Tuning a minibinder against a MerR-type protein

A lone tryptophan sits near the end of our target, an HTH merR-type domain-containing protein from Pseudomonadota. Its broad ring offers both a greasy face and a hydrogen bond donor.

The target sequence: MSKTYSISELANEFDLTTRSIRFYEDQELLHPTRRGQTRVYSSKDRVRLKLTIRGKRLGFSLAEIRELFELWDETRSGSKSSCI

The starting design, a 74-residue minibinder: MSRAEIRRLAYLVVYKLLRNTGPESDAKLAEIIRLLRQAERADDAEAARLREEVRRIGIEVDPGVERELEELAQ

Structure prediction before any mutation:
Amino acid sequence: MSKTYSISELANEFDLTTRSIRFYEDQELLHPTRRGQTRVYSSKDRVRLKLTIRGKRLGFSLAEIRELFELWDETRSGSKSSCI
Amino acid sequence: MSRAEIRRLAYLVVYKLLRNTGPESDAKLAEIIRLLRQAERADDAEAARLREEVRRIGIEVDPGVERELEELAQ
Repeated sequence: MSKTYSISELANEFDLTTRSIRFYEDQELLHPTRRGQTRVYSSKDRVRLKLTIRGKRLGFSLAEIRELFELWDETRSGSKSSCI
Repeated sequence: MSRAEIRRLAYLVVYKLLRNTGPESDAKLAEIIRLLRQAERADDAEAARLREEVRRIGIEVDPGVERELEELAQ
């Protein structure tokens, strides 16, 4: 079963503010769905948040981290076959 | 070779490294970041050297990365 997370659960887990998590969404690093007015974060979003925090600590910019996630998604979706 | 190629190569290596937690993966990730920063300002000769450094780290992380690198060369 896929697990989902609230913004508060993610903030507590990673010792962040909810404002920071919303900022990462604005930067296209997280892609929560909506349940009514409430943001619902997936396991993929949790992994992306973890990787974002780790990447920032190691010196990657947010733009670089977004490019990593875009390349990752493109590679997983069979980018070579779709372009031919 | 273009800076885009160095970035794509580096990001594939970073993907492999991010699946492994620990001081060894952190050190390699830091090295990749330094190489990417140098590549932003590199001339052609330096870019070629930096690409080979990234390739060497990638092979060290996962020997199968050579096949993925061939796909990037297309």

All structures and binding changes here are computed, not measured. Each variant adds mutations to the baseline, the best binder so far. At first that is the starting design, which has no reliably predicted position on the target.

On this prediction, Y11→F/L12→R/S25→Q would make binding weaker than the baseline's. The binder's first helix loses a hydroxyl and trades a leucine for a positive charge, while a loop residue grows longer. Neither design docks convincingly, so contacts cannot explain the drop. The mutations are discarded.

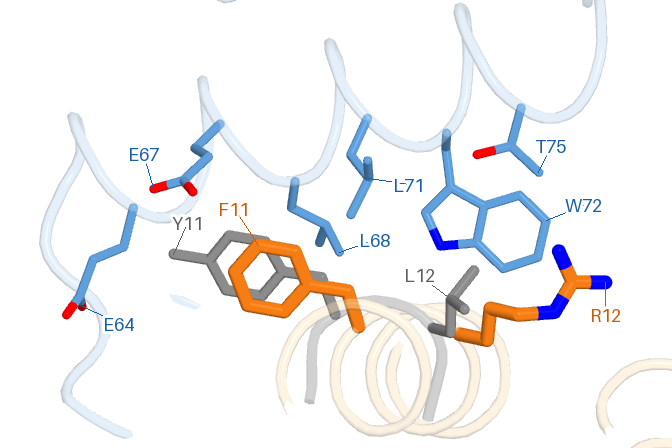
Y11→F/L12→R near target L68, L71 and W72, with old side chains in gray, new ones in orange and target residues in blue. These views use one predicted model apiece and draw its polar contacts as dashes; a bond that most other predictions lack is treated as absent in the text.

The R7→I/L18→Y/L29→N variant has lower predicted affinity than the baseline, and is dropped. The first helix swaps a charge for a hydrophobe and gains a ring, while the second takes on asparagine, a poor helix former. There is still no dependable interface to inspect.

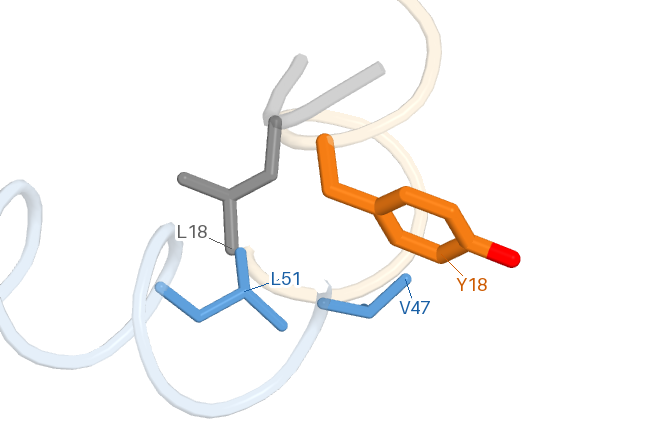
L18→Y beside target V47 and L51, with the old binder overlaid on the new pose.

Next is Y11→V/Y15→E/T21→D, modelled to bind about as strongly as the baseline, which stays. Two rings leave the first helix, and acids appear there and in the following loop. Without a settled binding mode, a tie says little about what those rings can do.

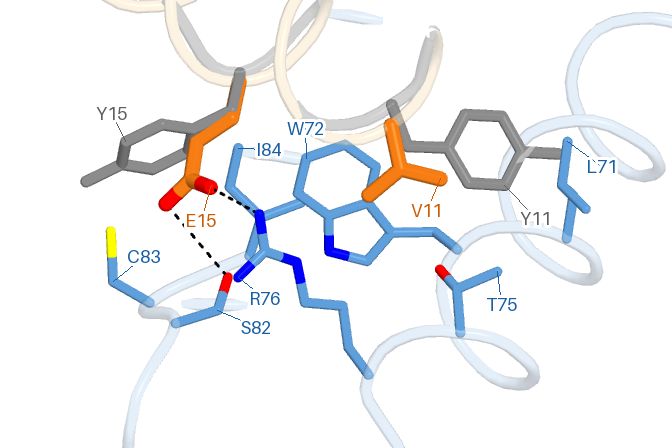
Y11→V/Y15→E near target L71, W72 and T75, with the old binder overlaid on the new pose.

By the calculation, L18→D/R37→K/Q74→Y would weaken binding. It puts an acid in the first helix, exchanges one positive residue for another in the second and adds a ring at the tail. Placement remains uncertain, leaving the cause open and the baseline unchanged.

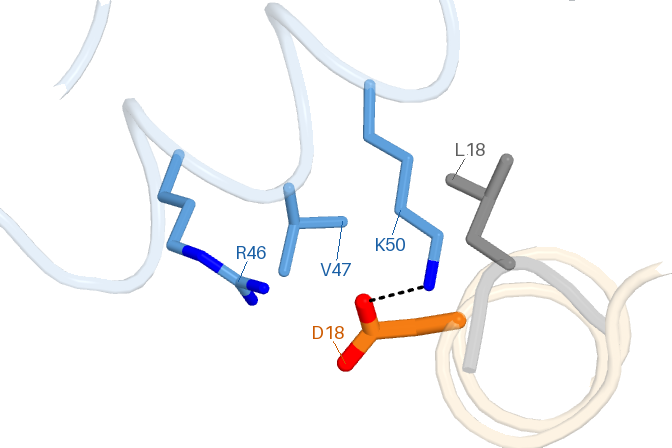
L18→D near target R46, V47 and K50, with the old binder overlaid on the new pose.

For Y11→V/R37→M, computed affinity comes out below the baseline's. Each of the first two helices loses a side chain capable of hydrogen bonding and gains a nonpolar one. No clear docking emerges, and neither mutation is kept.

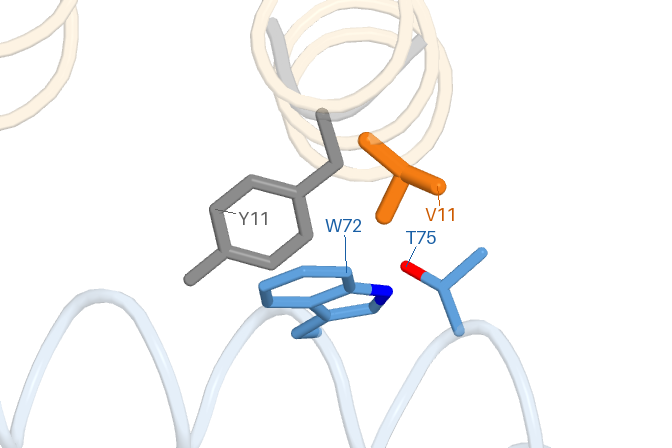
Y11→V near target W72 and T75, with the old binder overlaid on the new pose.

With R8→Q/L36→E, the binder is expected to bind more weakly than the baseline. These mutations, in the first and second helices, both shift its charge toward negative. No trustworthy contacts show whether that matters, and the starting design stays.

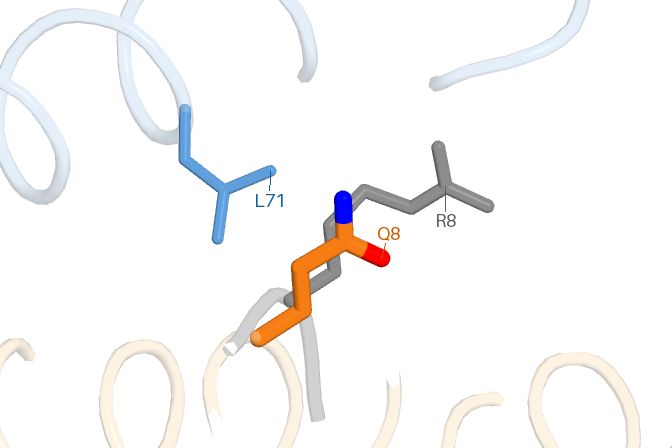
R8→Q beside target L71.

As modelled, Y15→H/L18→K/L29→Q would make binding weaker. Three largely hydrophobic side chains in the first two helices become more polar. That could cost packing within the binder or against the target, but the docking is too uncertain to tell. The variant is set aside.

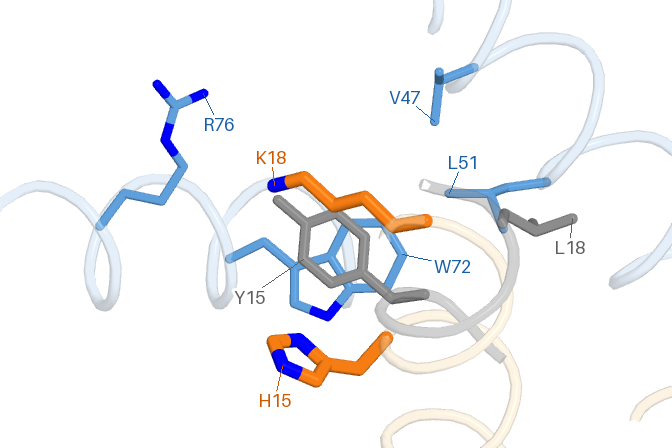
Y15→H/L18→K near target V47, L51 and W72, with the old binder overlaid on the new pose.

The I6→M/S25→Q variant has far higher predicted affinity than the baseline. The binder now settles against the target, and both mutations are kept. Their own contacts hardly explain it: binder M6, in the first helix, has no consistent target partner, and binder Q25, in the loop, only grazes target R54. The effect may be indirect, through helix packing or loop shape, and cannot be assigned to either mutation alone.

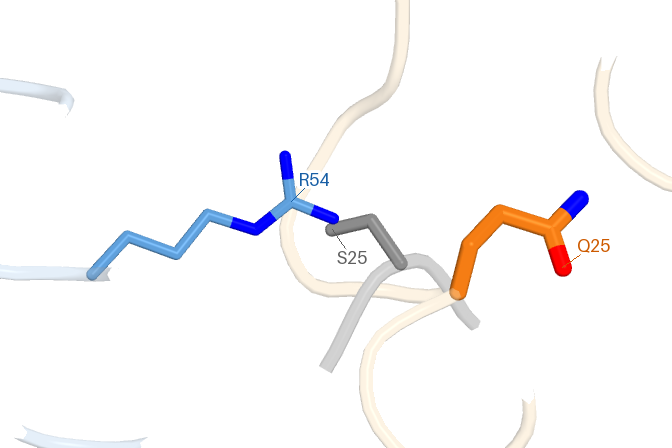
S25→Q beside target R54, with the old binder overlaid on the new pose.

Now comes R8→G/Y11→F, computed to bind far more weakly than the new baseline. In the first helix, binder R8 rests on target L71 and forms a salt bridge with target E74, while binder Y11 lies against target E67, L68 and L71. Glycine removes the salt bridge and may loosen the helix, and phenylalanine keeps the ring without its hydroxyl. The variant has no reliable placement and is dropped.

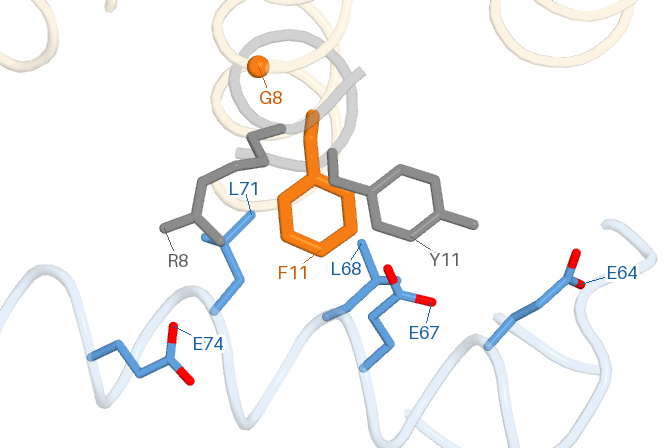
R8→G/Y11→F near target E67, L68, L71 and E74, with the variant overlaid on the earlier design's pose.

The prediction is that K16→H/L17→Y/D26→Q would weaken binding greatly. Binder K16 leans on target W72 and binder L17 brushes target R54. From the second helix, binder D26 pairs its charge with R54 and touches target L58. Neutral glutamine cannot keep that salt bridge, one plausible reason the docking becomes uncertain, though the two new rings may also interfere. The baseline stands.

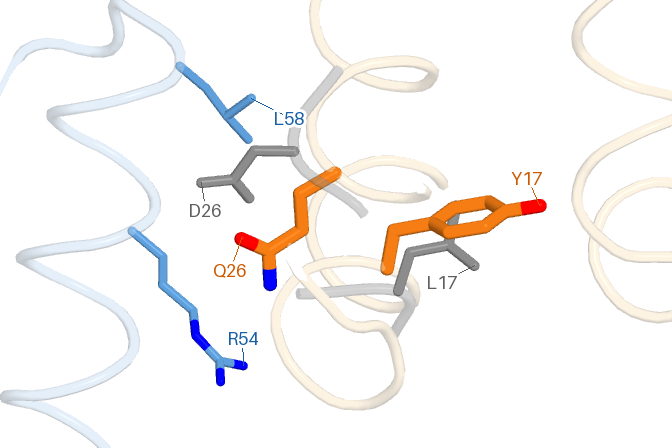
L17→Y/D26→Q near target R54 and L58.

For Y15→V/A30→I, expected affinity is far below the baseline's. Binder Y15 reaches from the first helix to target L51, L68, F69 and W72, and hydrogen bonds to W72. Valine still meets L68 and W72 but loses the rest, including the hydrogen bond. In the second helix, binder I30 sits more fully on target L58 than alanine does, and binder R19 now settles on W72. These gains apparently cannot make up for the missing tyrosine, and neither mutation is kept.

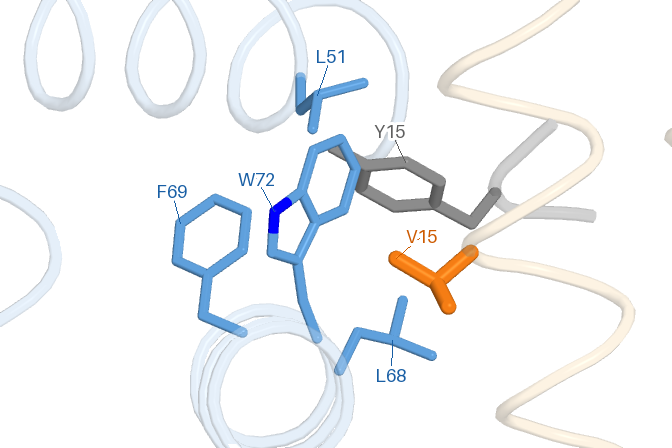
Y15→V among target L51, L68, F69 and W72.

Given R8→L/L29→I/I33→K, the binder is predicted to hold on far more weakly. In the baseline's second helix, L29 and I33 both cover target L58, and I33 also meets target F60. Lysine would bring a charge to this greasy patch, while leucine at binder position 8 gives up the salt bridge to target E74. Either could explain why no clear binding mode remains, and the variant is discarded.

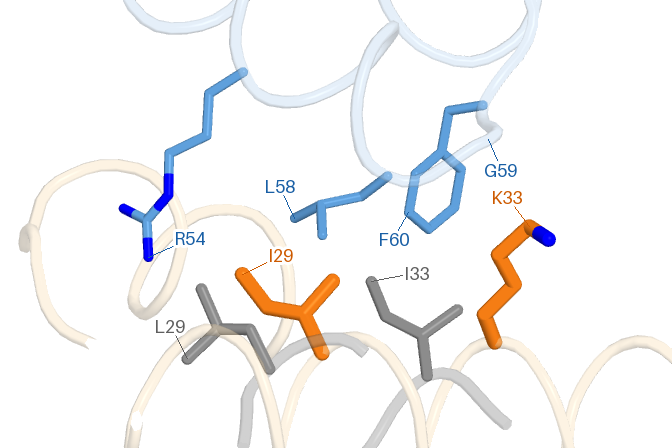
L29→I/I33→K near target L58, G59 and F60.

By the calculation, R19→I/D26→I/R37→K would make binding much weaker. Binder R19 only skims target L51 and W72, but binder D26 and R37, both in the second helix, form salt bridges with target R54 and E64 respectively. The variant cannot be placed with confidence and is not kept. Losing D26 again accompanies a large drop, which suggests the acid matters without isolating it.

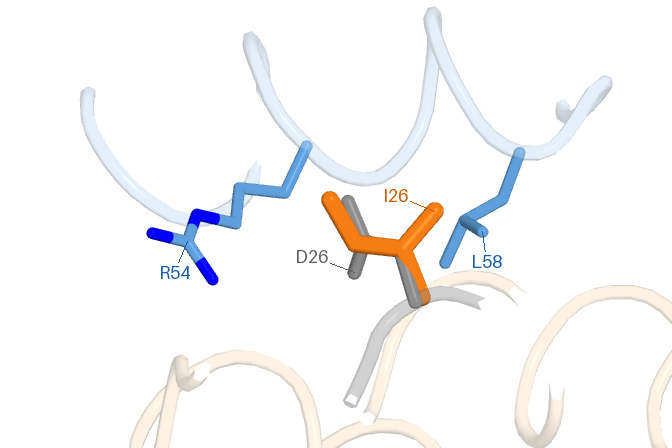
D26→I beside target R54 and L58.

The R7→Y/R19→W/P23→R variant has much lower computed affinity than the baseline. All three original residues make only glancing contacts: binder R7 with target E67, R19 with target L51 and W72, and the loop's P23 with target R54. So little contact hardly explains the loss of a settled docking. Bulky rings may crowd the interface, or the new arginine may repel R54. The baseline is unchanged.

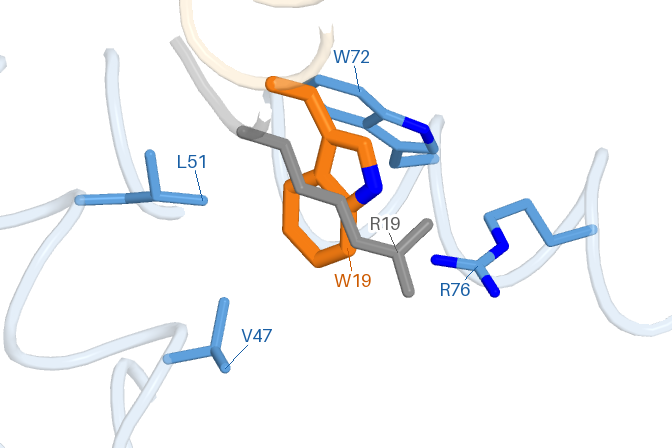
R19→W near target V47, L51 and W72.

Next, G22→Q/R37→V is modelled to bind far more weakly. In the binder's loop, the backbone of G22 hydrogen bonds to target R54, and glutamine may struggle to adopt the shape glycine allows. Valine at binder position 37 is short and nonpolar, so it cannot replace the salt bridge to target E64. No dependable interface survives, and both mutations are dropped.

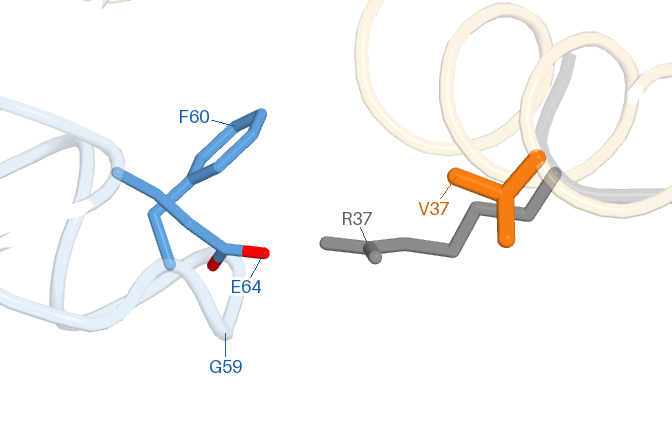
R37→V near target G59, F60 and E64, with the variant overlaid on the earlier design's pose.

On this prediction, Y11→F/L18→K/R37→K would weaken binding sharply. Binder L18, late in the first helix, lies against target R54 and hydrogen bonds to it through the backbone, so lysine there may set two positive charges side by side. The other mutations alter the ring on target L68 and L71 and the partner of target E64, and may share the blame. The docking turns uncertain, and the baseline stays.

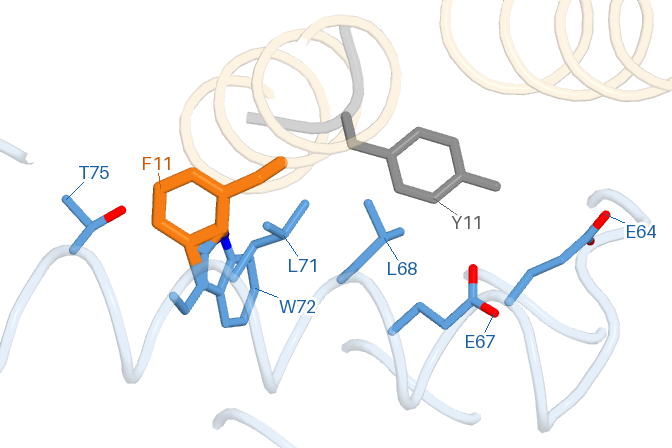
Y11→F near target E67, L68 and L71.

For V14→I/R37→Q/E68→F, predicted affinity is higher than the baseline's, and all three mutations are carried forward. In the first helix, binder I14 keeps valine's contact with target F60 and, one carbon larger, also reaches target L68. Binder Q37 replaces the salt bridge to target E64 with packing and a hydrogen bond, and also bonds to the backbone of target G59. In the fourth helix, binder E68 has no steady target partner, whereas F68 lays its ring against target W72.

Elsewhere, binder Y11, L18 and R19 pick up target F60, G55 and V47 respectively, while binder K16 leaves W72. Fuller coverage of the hydrophobic surface is a likely reason for the gain, but no single mutation can take the credit.

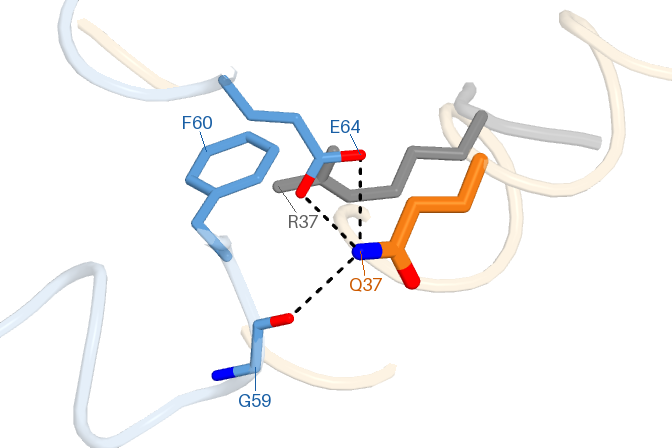
R37→Q near target G59, F60 and E64, with the old binder overlaid on the new pose.

With L12→P/Q25→A, the binder is expected to bind far more weakly than this baseline. Binder L12 rests on target W72 and T75, while binder Q25 has no lasting target contact. Proline lacks the backbone hydrogen a helix relies on and probably distorts the first helix, though an indirect effect of the loop mutation is possible too. The variant finds no reliable position and is discarded.

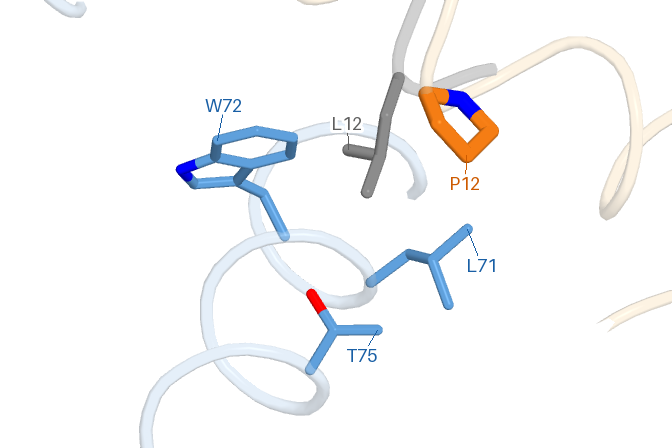
L12→P near target L71, W72 and T75.

The best design overall carries I6→M/V14→I/S25→Q/R37→Q/E68→F. It has a confidently modelled interface and is predicted to bind far more strongly than the start.

Its sequence: MSRAEMRRLAYLVIYKLLRNTGPEQDAKLAEIIRLLQQAERADDAEAARLREEVRRIGIEVDPGVERFLEELAQ

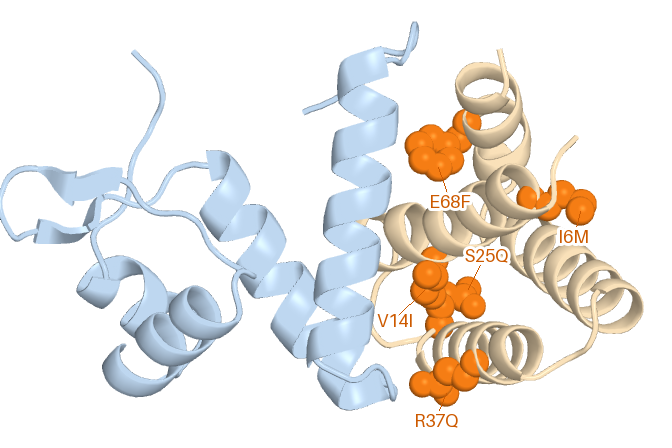
The final complex, with the target in pale blue, the binder in pale orange and side chains that differ from the start as orange spheres.

The predictions favor a binder whose first helix lays aromatic and aliphatic side chains across the target's hydrophobic surface. Binder Y11 and I14 cover target F60 and L68, binder L12 meets target W72 and T75, and binder Y15 spans target L51, L68 and W72 while hydrogen bonding to the tryptophan. Binder F68 adds another ring against W72, and the aliphatic binder residues L29 and I33 cover target L58.

Around that core, the predictions favor matched polar partners. Target R54 takes an acid at binder position 26 and backbone hydrogen bonds from binder L18, T21 and G22. Binder R7 pairs with target E67, binder R8 bonds to target T75, and glutamine at binder position 37 suits target G59 and E64. Since the mutations come in groups, the cautions are inferences: avoid shrinking binder Y15, neutralizing binder D26, placing positive charges beside target R54 or on target L58 and F60, and putting glycine or proline in the first helix.